Student: The target is a YraN family protein from Alphaproteobacteria: MSERRRQAERAGRKGETLAALYLRLKGYKILESRYRSYYGEIDLIAQKGRAIIFIEVKHRRNLTDGLESVTDFQTDRIMDAAEVYMNTLFDRRPDALNFETRFDIIITGAKLRPVHFKDAWRG

The starting minibinder is: DDRIYRLALKYFRFQFRVLIKQYERTGDPDLREQIKNAMIDLYRRFSAQFAEHGNPEAKREMNEWFKEQVIASGLDELLEVIQ

Folding the sequences together gives this model.
Amino acid sequence: MSERRRQAERAGRKGETLAALYLRLKGYKILESRYRSYYGEIDLIAQKGRAIIFIEVKHRRNLTDGLESVTDFQTDRIMDAAEVYMNTLFDRRPDALNFETRFDIIITGAKLRPVHFKDAWRG
Amino acid sequence: DDRIYRLALKYFRFQFRVLIKQYERTGDPDLREQIKNAMIDLYRRFSAQFAEHGNPEAKREMNEWFKEQVIASGLDELLEVIQ
């Protein structure tokens, strides 16, 4: 494993940690970090009120680059993983049936604090 | 925009598949009724959204997929909501 790869992994983890802290300050409860399923990973899963939010965190110096880095392949993987999560959640919390779901993007590194795009996948 | 259309359809299918799974896993009649109502609400919201934005191809694709899932799950009564 090269030093460059290790530095990139550390930068990604710092971005995710900053995003999670930022979300907590905004009243979100972090349910999962780096949730892994057979179909893919989700960087953060959070709850606020009656909404479950699936969050992709991008570390980019430019907001446009961060938004454009979300591809059809990545969205397919994230939605498949989110389906697994929701089905598991229902086993523990049947009342989650009435919860809304949302997919957000948080971009770190472009501004002093994280930039949070709510419901970014619905346009 | 084609990207917005594709994402909206993916989002509809994601939410509907979650509801189908929960319907299949429960024998509770009250919960089953709640799930069917959620399915109807979901369909109506997306159908209205595609009609408002003038995307009849997205609506047709959603309706075809919805019909397939409803029939496969034995929920044929939900076909009445298709417009």
């Amino acid at each position: 494993m090269s030093e460059r790869r290790r530095q990139a992994e550390r930068a990604g983890r710092k971005g995710e940690t900053l995003a999670a802290l930022y979300l907590r300050l905004k009243g979100y409860k972090i349910l999962e970090s780096r949730y892994r399923s057979y179909y893919g990973e989700i960087d953060l899963i959070a709850q606020k009120g009656r909404a479950i939010i699936f969050i992709e965190v991008k570390h980019r110096r430019n907001l446009t680059d961060g938004l454009e880095s979300v591809t059809d392949f990545q969205t397919d993987r994230i939605m498949d993983a989110a389906e697994v999560y929701m089905n598991t959640l229902f086993d523990r919390r049947p009342d989650a049936l009435n919860f809304e779901t949302r997919f957000d993007i948080i971009i770190t590194g472009a501004k002093l604090r994280p930039v949070h795009f709510k419901d970014a996948w619905r346009g | 925009d084609d990207r917005i259309y594709r994402l909206a359809l993916k989002y509809f299918r994601f939410q509907f598949r979650v509801l189908i799974k929960q319907y299949e896993r429960t024998g509770d009649p009250d919960l089953r009724e709640q799930i069917k109502n959620a399915m109807i609400d979901l369909y109506r919201r997306f159908s209205a959204q595609f009609a408002e934005h003038g995307n009849p191809e997205a609506k047709r694709e959603m309706n075809e997929w919805f019909k397939e899932q409803v029939i496969a799950s034995g929920l044929d009564e939900l076909l009445e909501v298709i417009q």

Tutor: All the structures and binding effects here are computed predictions, not measurements.

Student: What comes of asparagine in place of Arg25 on the binder's first helix, with tyrosine in place of Ile35 on its second?

Tutor: The pair is predicted to weaken binding. Arg25 forms a salt bridge with target Asp91, which neutral asparagine cannot keep, and Ile35 rests against target Leu97. The candidate has no reliable modelled position, so either edit could be responsible.

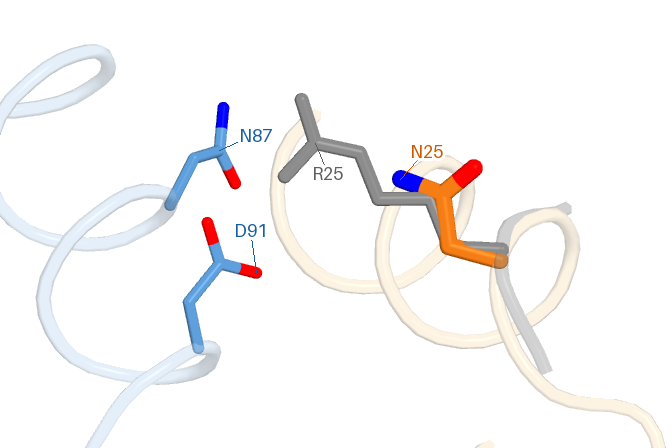
Asparagine (orange) in place of Arg25 (gray), overlaid on the earlier pose beside target Asn87 and Asp91 (blue). Each close-up shows one of several predicted models, with close polar atoms joined by dashes; the text follows the consensus of the predictions, so the two can differ.

Student: How about lysine in place of Arg17 and serine in place of Val18, both on the first helix?

Tutor: By the model, this candidate is far less likely to bind. Arg17 pairs with target Glu83, while Val18 lies against target Glu83, Met86 and Phe90. Lysine keeps the charge, so polar serine on a greasy patch is a suspect, but the new contacts are uncertain.

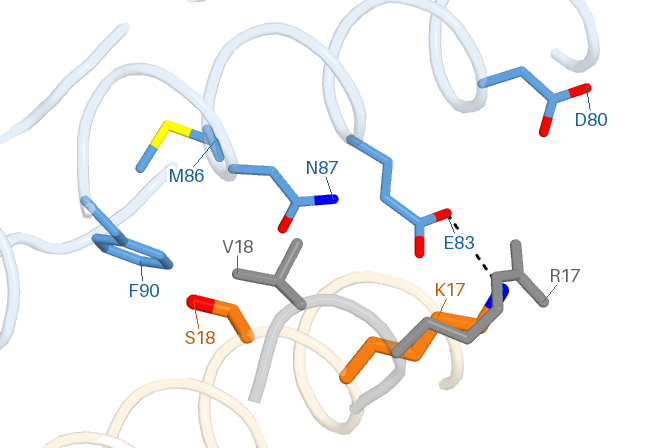
Lysine in place of Arg17 and serine in place of Val18, with target Glu83, Met86 and Phe90.

Student: And histidine in place of Arg17, with phenylalanine in place of Gln49 on the second helix?

Tutor: Predicted binding is much weaker, and no dependable pose emerges. Histidine, shorter and mostly neutral, probably gives up the salt bridge to target Glu83. Gln49 only grazes target Arg122, though a ring there could also matter.

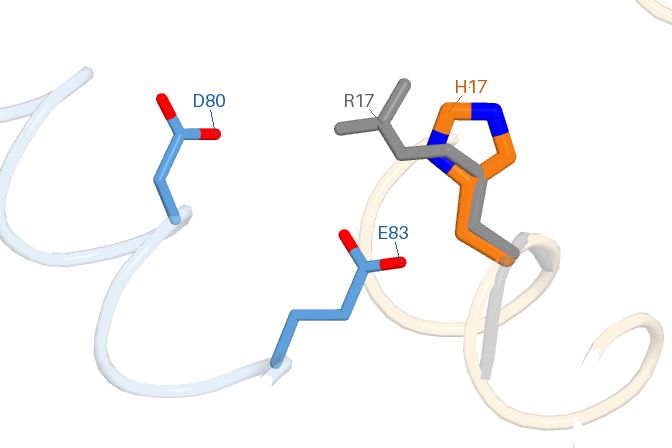
Histidine in place of Arg17, with target Asp80 and Glu83.

Student: What about threonine in place of Phe14 on the first helix and methionine in place of Gln34 on the second?

Tutor: The model finds binding far less likely and cannot settle on a pose. Phe14 nestles among target Ala82, Glu83, Thr101 and Phe103, whereas Gln34 just brushes target Leu97 and Asn98. Losing the ring is the likelier cause.

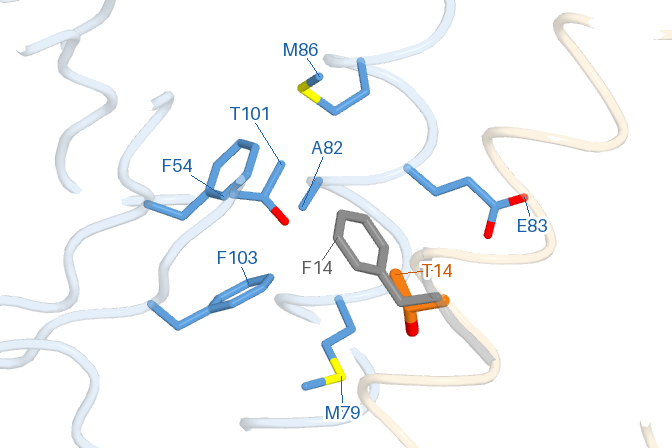
Threonine in place of Phe14, overlaid on the earlier pose among target Ala82, Glu83, Thr101 and Phe103.

Student: Next is valine in place of Tyr11 on the first helix, with arginine in place of Leu42 on the second.

Tutor: These are predicted to strengthen binding, and the candidate replaces the start as the running best. Valine gives up tyrosine's hydrogen bond to the backbone of target Thr101 but fits against target Met79, Trp121 and Arg122. Arg42 bridges to target Glu100, where leucine had no steady partner. Binder Phe14 also gains target Phe54, Met79 and Met86, perhaps because a smaller neighbour lets it settle deeper.

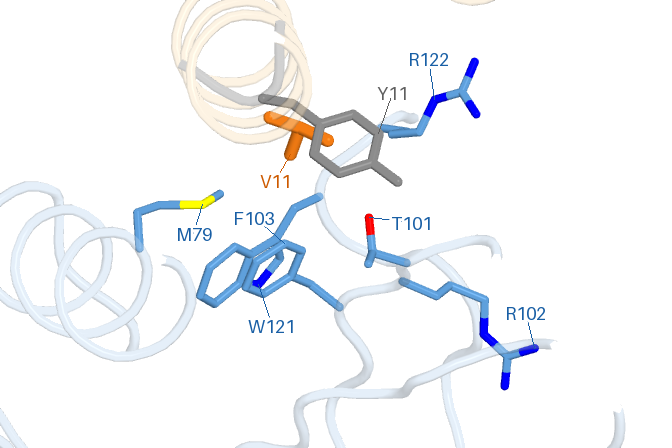
Valine in place of Tyr11, with target Met79, Thr101, Trp121 and Arg122.

Student: What follows from glycine in place of Arg17 and tyrosine in place of Gln22, on the first helix?

Tutor: Binding is predicted to weaken. Glycine hardly reaches target Glu83 and may loosen the helix. Tyrosine keeps glutamine's contact with target Phe90 but not its hydrogen bond to target Asn87. Binder Phe14 also slips off target Phe54 and Met86.

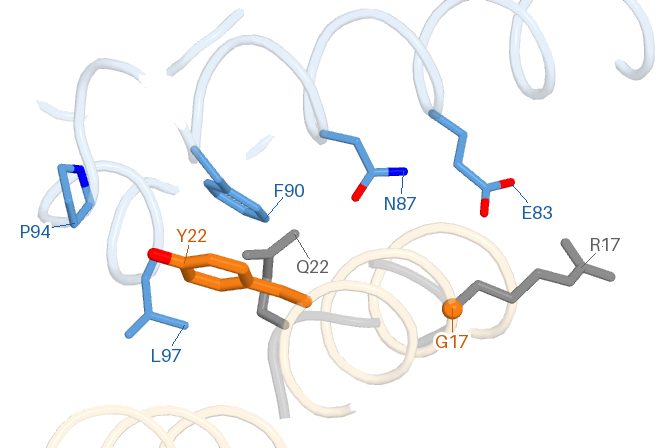
Glycine in place of Arg17 and tyrosine in place of Gln22, with target Glu83, Asn87 and Phe90.

Student: And arginine in place of Gln34, with leucine in place of Asn55 in a binder loop?

Tutor: That is far less likely to bind, by the model. Position 34 still touches target Leu97, and position 55 still has no steady partner. Binder Lys10 loses a hydrogen bond to the backbone of target Asp72, but the contacts hardly explain so large a drop.

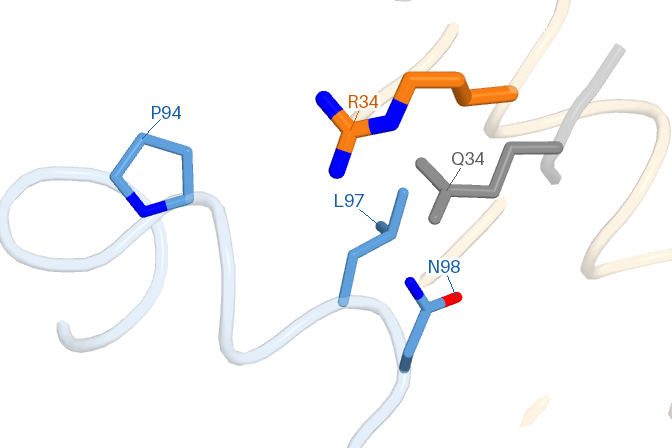
Arginine in place of Gln34, with target Pro94, Leu97 and Asn98.

Student: What if tyrosine in place of Gln22 comes with lysine in place of Ala38, on the second helix?

Tutor: Predicted binding strengthens, and both edits join the running best. Tyr22 now spans target Phe90 and Leu97, a hydrophobic surface suited to a ring. Lys38 reaches target Leu97 and hydrogen-bonds to target Asn98, where alanine made no lasting contact. The tyrosine's earlier setback may therefore reflect the accompanying glycine.

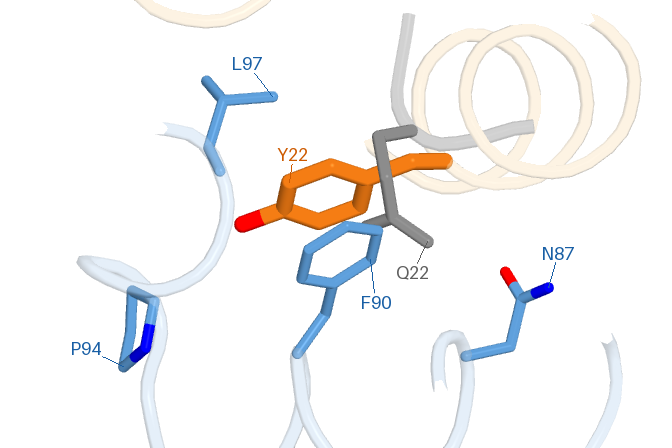
Tyrosine in place of Gln22, with target Asn87, Phe90 and Leu97.

Student: How does the first helix take tyrosine in place of Phe12 and tyrosine in place of Lys21?

Tutor: The model rates this candidate more likely to bind, making it the running best. Position 21 trades a salt bridge with target Glu83 for packing and a hydrogen bond with target Asp91, while staying against target Asn87. Tyr12 only skims target Arg122, so Tyr21 plausibly matters more, though neither edit is isolated.

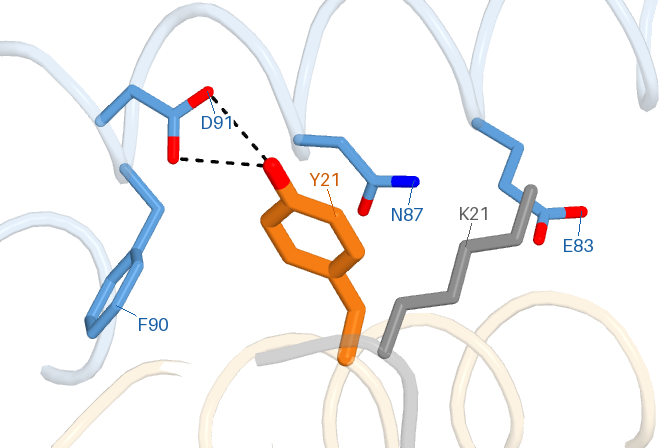
Tyrosine in place of Lys21, with target Glu83, Asn87 and Asp91.

Student: On that same helix, what about asparagine in place of Leu7 and glutamate in place of Gln15?

Tutor: Predicted binding is about the same, so neither is kept. Position 7 holds target Trp121 but loses target Thr75. Glu15 gains a salt bridge to target Arg122, while binder Arg17 loses its own to target Glu83. Gains and losses may cancel.

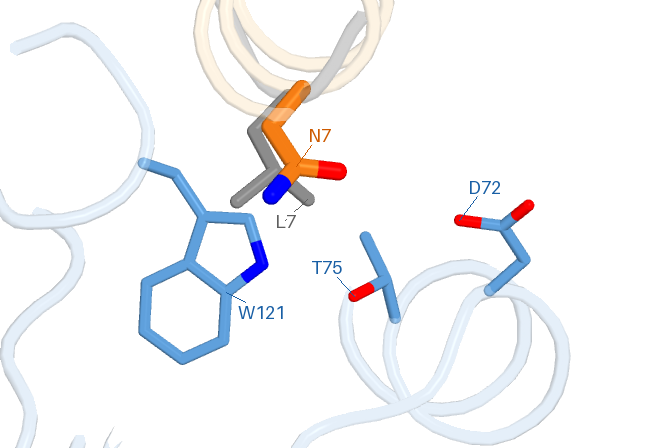
Asparagine in place of Leu7, with target Asp72, Thr75 and Trp121.

Student: And isoleucine in place of Arg3, near the binder's beginning, with arginine in place of Tyr12?

Tutor: They are predicted to weaken binding sharply. Position 3 has only glancing contacts either way. Arg12, however, brings a positive charge close to target Arg122, and binder Ala8 loses its backbone hydrogen bond with target Trp121. Repulsion may push that target loop away.

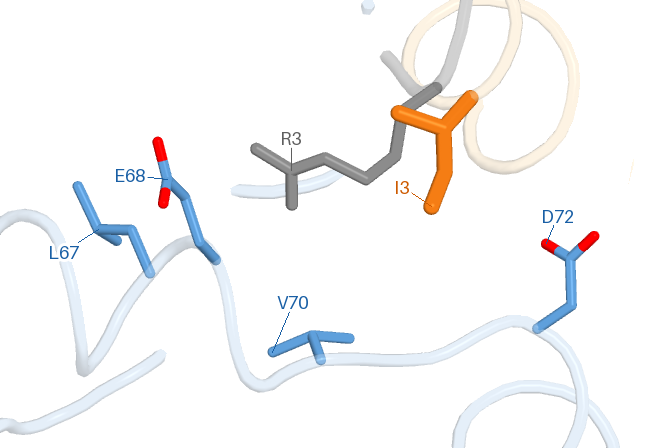
Isoleucine in place of Arg3, with target Leu67, Glu68 and Val70.

Student: What do glutamine in place of Leu7 and isoleucine in place of Val11 do?

Tutor: They make binding less likely, by the model. Isoleucine keeps valine's contacts with target Met79, Phe103 and Trp121. Target Thr75 loses both its packing with position 7 and its hydrogen bond from binder Lys10, suggesting that leucine steadies this end, though isoleucine's extra bulk could contribute.

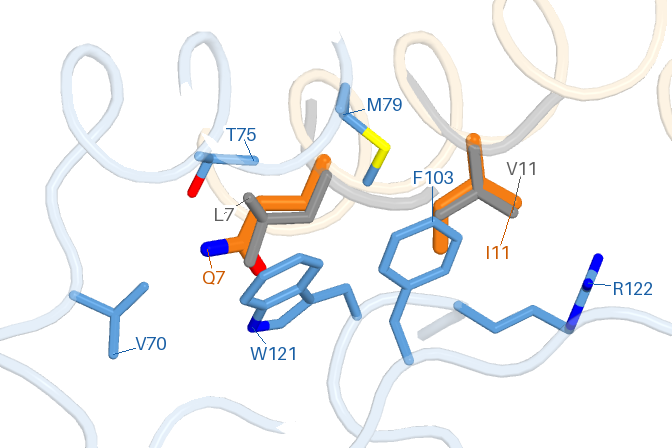
Glutamine in place of Leu7 and isoleucine in place of Val11, with target Thr75, Met79, Phe103 and Trp121.

Student: How about glycine in place of Val11 and leucine in place of Phe14?

Tutor: Predicted binding falls steeply. Glycine retains just a faint touch on target Trp121. Leucine keeps target Met79, Ala82 and Glu83 but misses Phe54, Met86, Thr101 and Phe103. Together they seem to leave the hydrophobic centre underfilled.

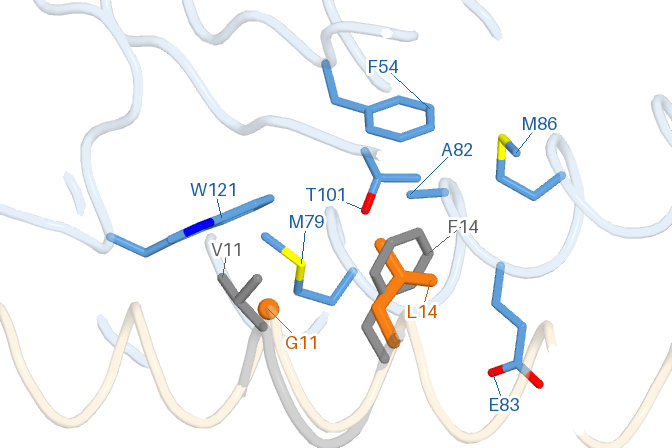
Glycine in place of Val11 and leucine in place of Phe14, with target Phe54, Met79, Met86 and Trp121.

Student: Suppose asparagine in place of Leu7 comes with isoleucine in place of Gln49?

Tutor: This candidate is less likely to bind, by the model. Target Thr75 again loses its contacts with binder positions 7 and 10. Gln49 also hydrogen-bonds to the backbone of target Arg122 in the running best, which isoleucine's side chain cannot do.

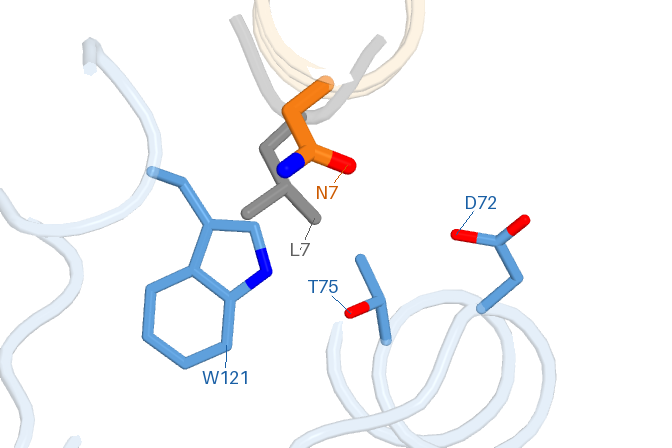
Asparagine in place of Leu7, beside target Thr75 and Trp121.

Student: And glutamate in place of Phe14, with alanine in place of Arg42?

Tutor: The model predicts far weaker binding and offers no trustworthy pose. Glutamate would put a charge into a largely hydrophobic pocket beside target Glu83, and alanine cannot keep the salt bridge to target Glu100. Both probably hurt.

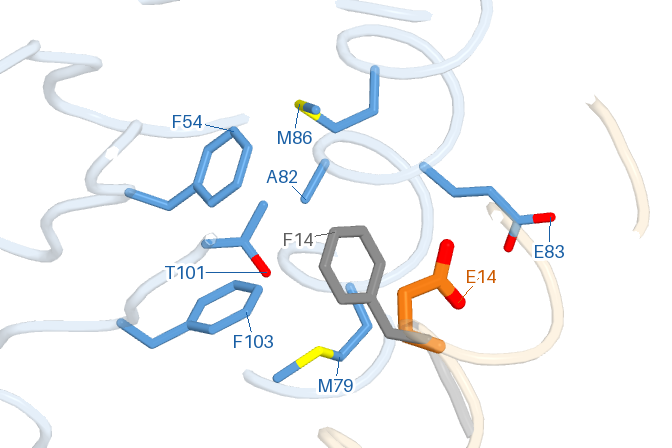
Glutamate in place of Phe14, overlaid on the earlier pose among target Phe54, Met79, Glu83 and Phe103.

Student: What about serine in place of Ile4, early in the first helix, and threonine in place of Val11?

Tutor: Binding becomes less likely, by the model. Position 4 is marginal before and after. Threonine is about valine's size, yet loses target Phe103 and scarcely meets target Met79 and Trp121, suggesting that a hydroxyl suits this patch poorly.

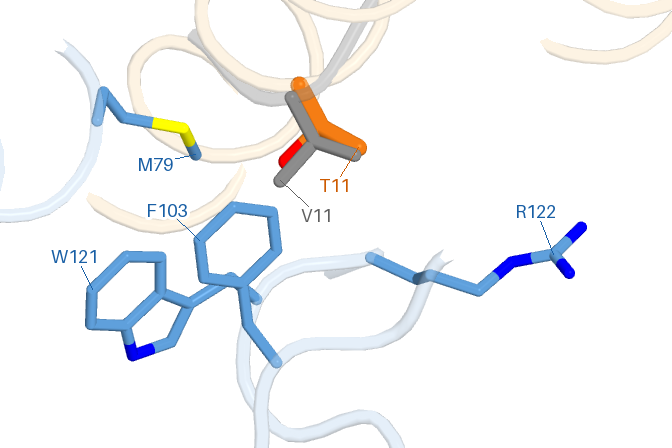
Threonine in place of Val11, with target Met79, Phe103 and Trp121.

Student: How do aspartate in place of Tyr12 and tyrosine in place of Phe14 fare?

Tutor: They are predicted to weaken binding. Asp12 gains a salt bridge to target Arg122 and Tyr14 a hydrogen bond to target Thr101, but the ring loses target Phe54 and Met86. The new polar bonds apparently fail to repay the lost packing.

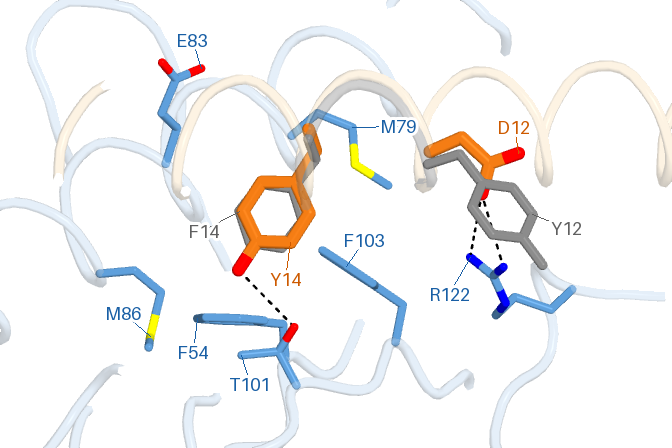
Aspartate in place of Tyr12 and tyrosine in place of Phe14, with target Phe54, Met86, Thr101 and Arg122.

Student: And arginine in place of Tyr21, with valine in place of Tyr22?

Tutor: By the model, that is far less likely to bind. Arginine stays against target Asn87 but loses target Asp91, despite their opposite charges. Valine keeps target Phe90 but loses target Leu97 and a hydrogen bond to the backbone of target Met86. The tyrosines' shape and hydroxyls both seem useful.

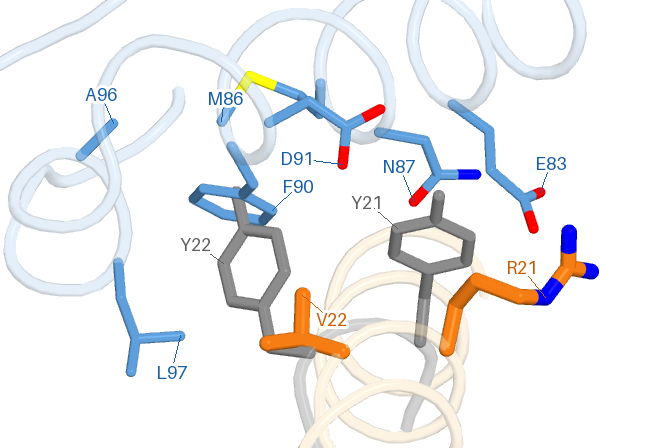
Arginine in place of Tyr21 and valine in place of Tyr22, with target Met86, Phe90, Asp91 and Leu97.

Student: Which design is best overall?

Tutor: The one carrying Val11, Tyr12, Tyr21, Tyr22, Lys38 and Arg42, which the model finds far more likely to bind than the start: DDRIYRLALKVYRFQFRVLIYYYERTGDPDLREQIKNKMIDRYRRFSAQFAEHGNPEAKREMNEWFKEQVIASGLDELLEVIQ

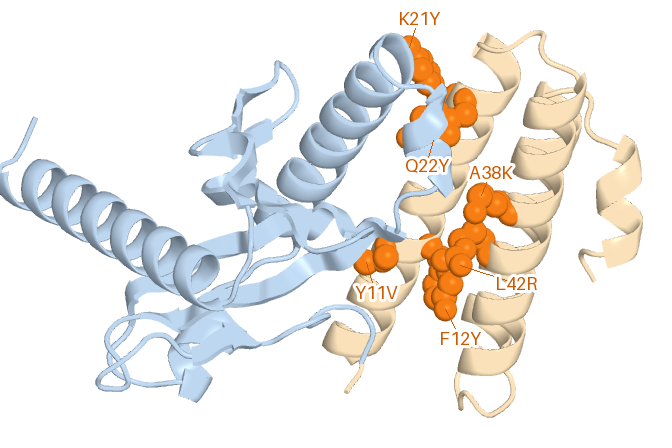
The final complex, with the target pale blue, the binder pale orange and side chains that differ from the start as orange spheres.

Student: So what does this target want from a binder?

Tutor: The predictions favor a hydrophobic centre on the binder's first helix: Leu7 against target Thr75 and Trp121, compact Val11 against target Met79 and Phe103, and Phe14 reaching target Phe54 and Met86. Further along, they favor tyrosines at 21 and 22, which both pack and hydrogen-bond.

Around that centre, positive side chains meet the target's acids: binder Arg6 and Lys10 at Asp72, Lys10 also at Asp76, Arg17 at Glu83, Arg25 at Asp91 and Arg42 at Glu100. On the second helix, Leu31, Ile35 and Lys38 cover target Leu97, and Gln49 holds the backbone of target Arg122.

Since the edits come in pairs, individual preferences are inferences. Still, the predictions argue against smaller or more polar residues at 14, glycine or threonine at 11, a positive charge at 12, and giving up Arg17 or the tyrosines at 21 and 22.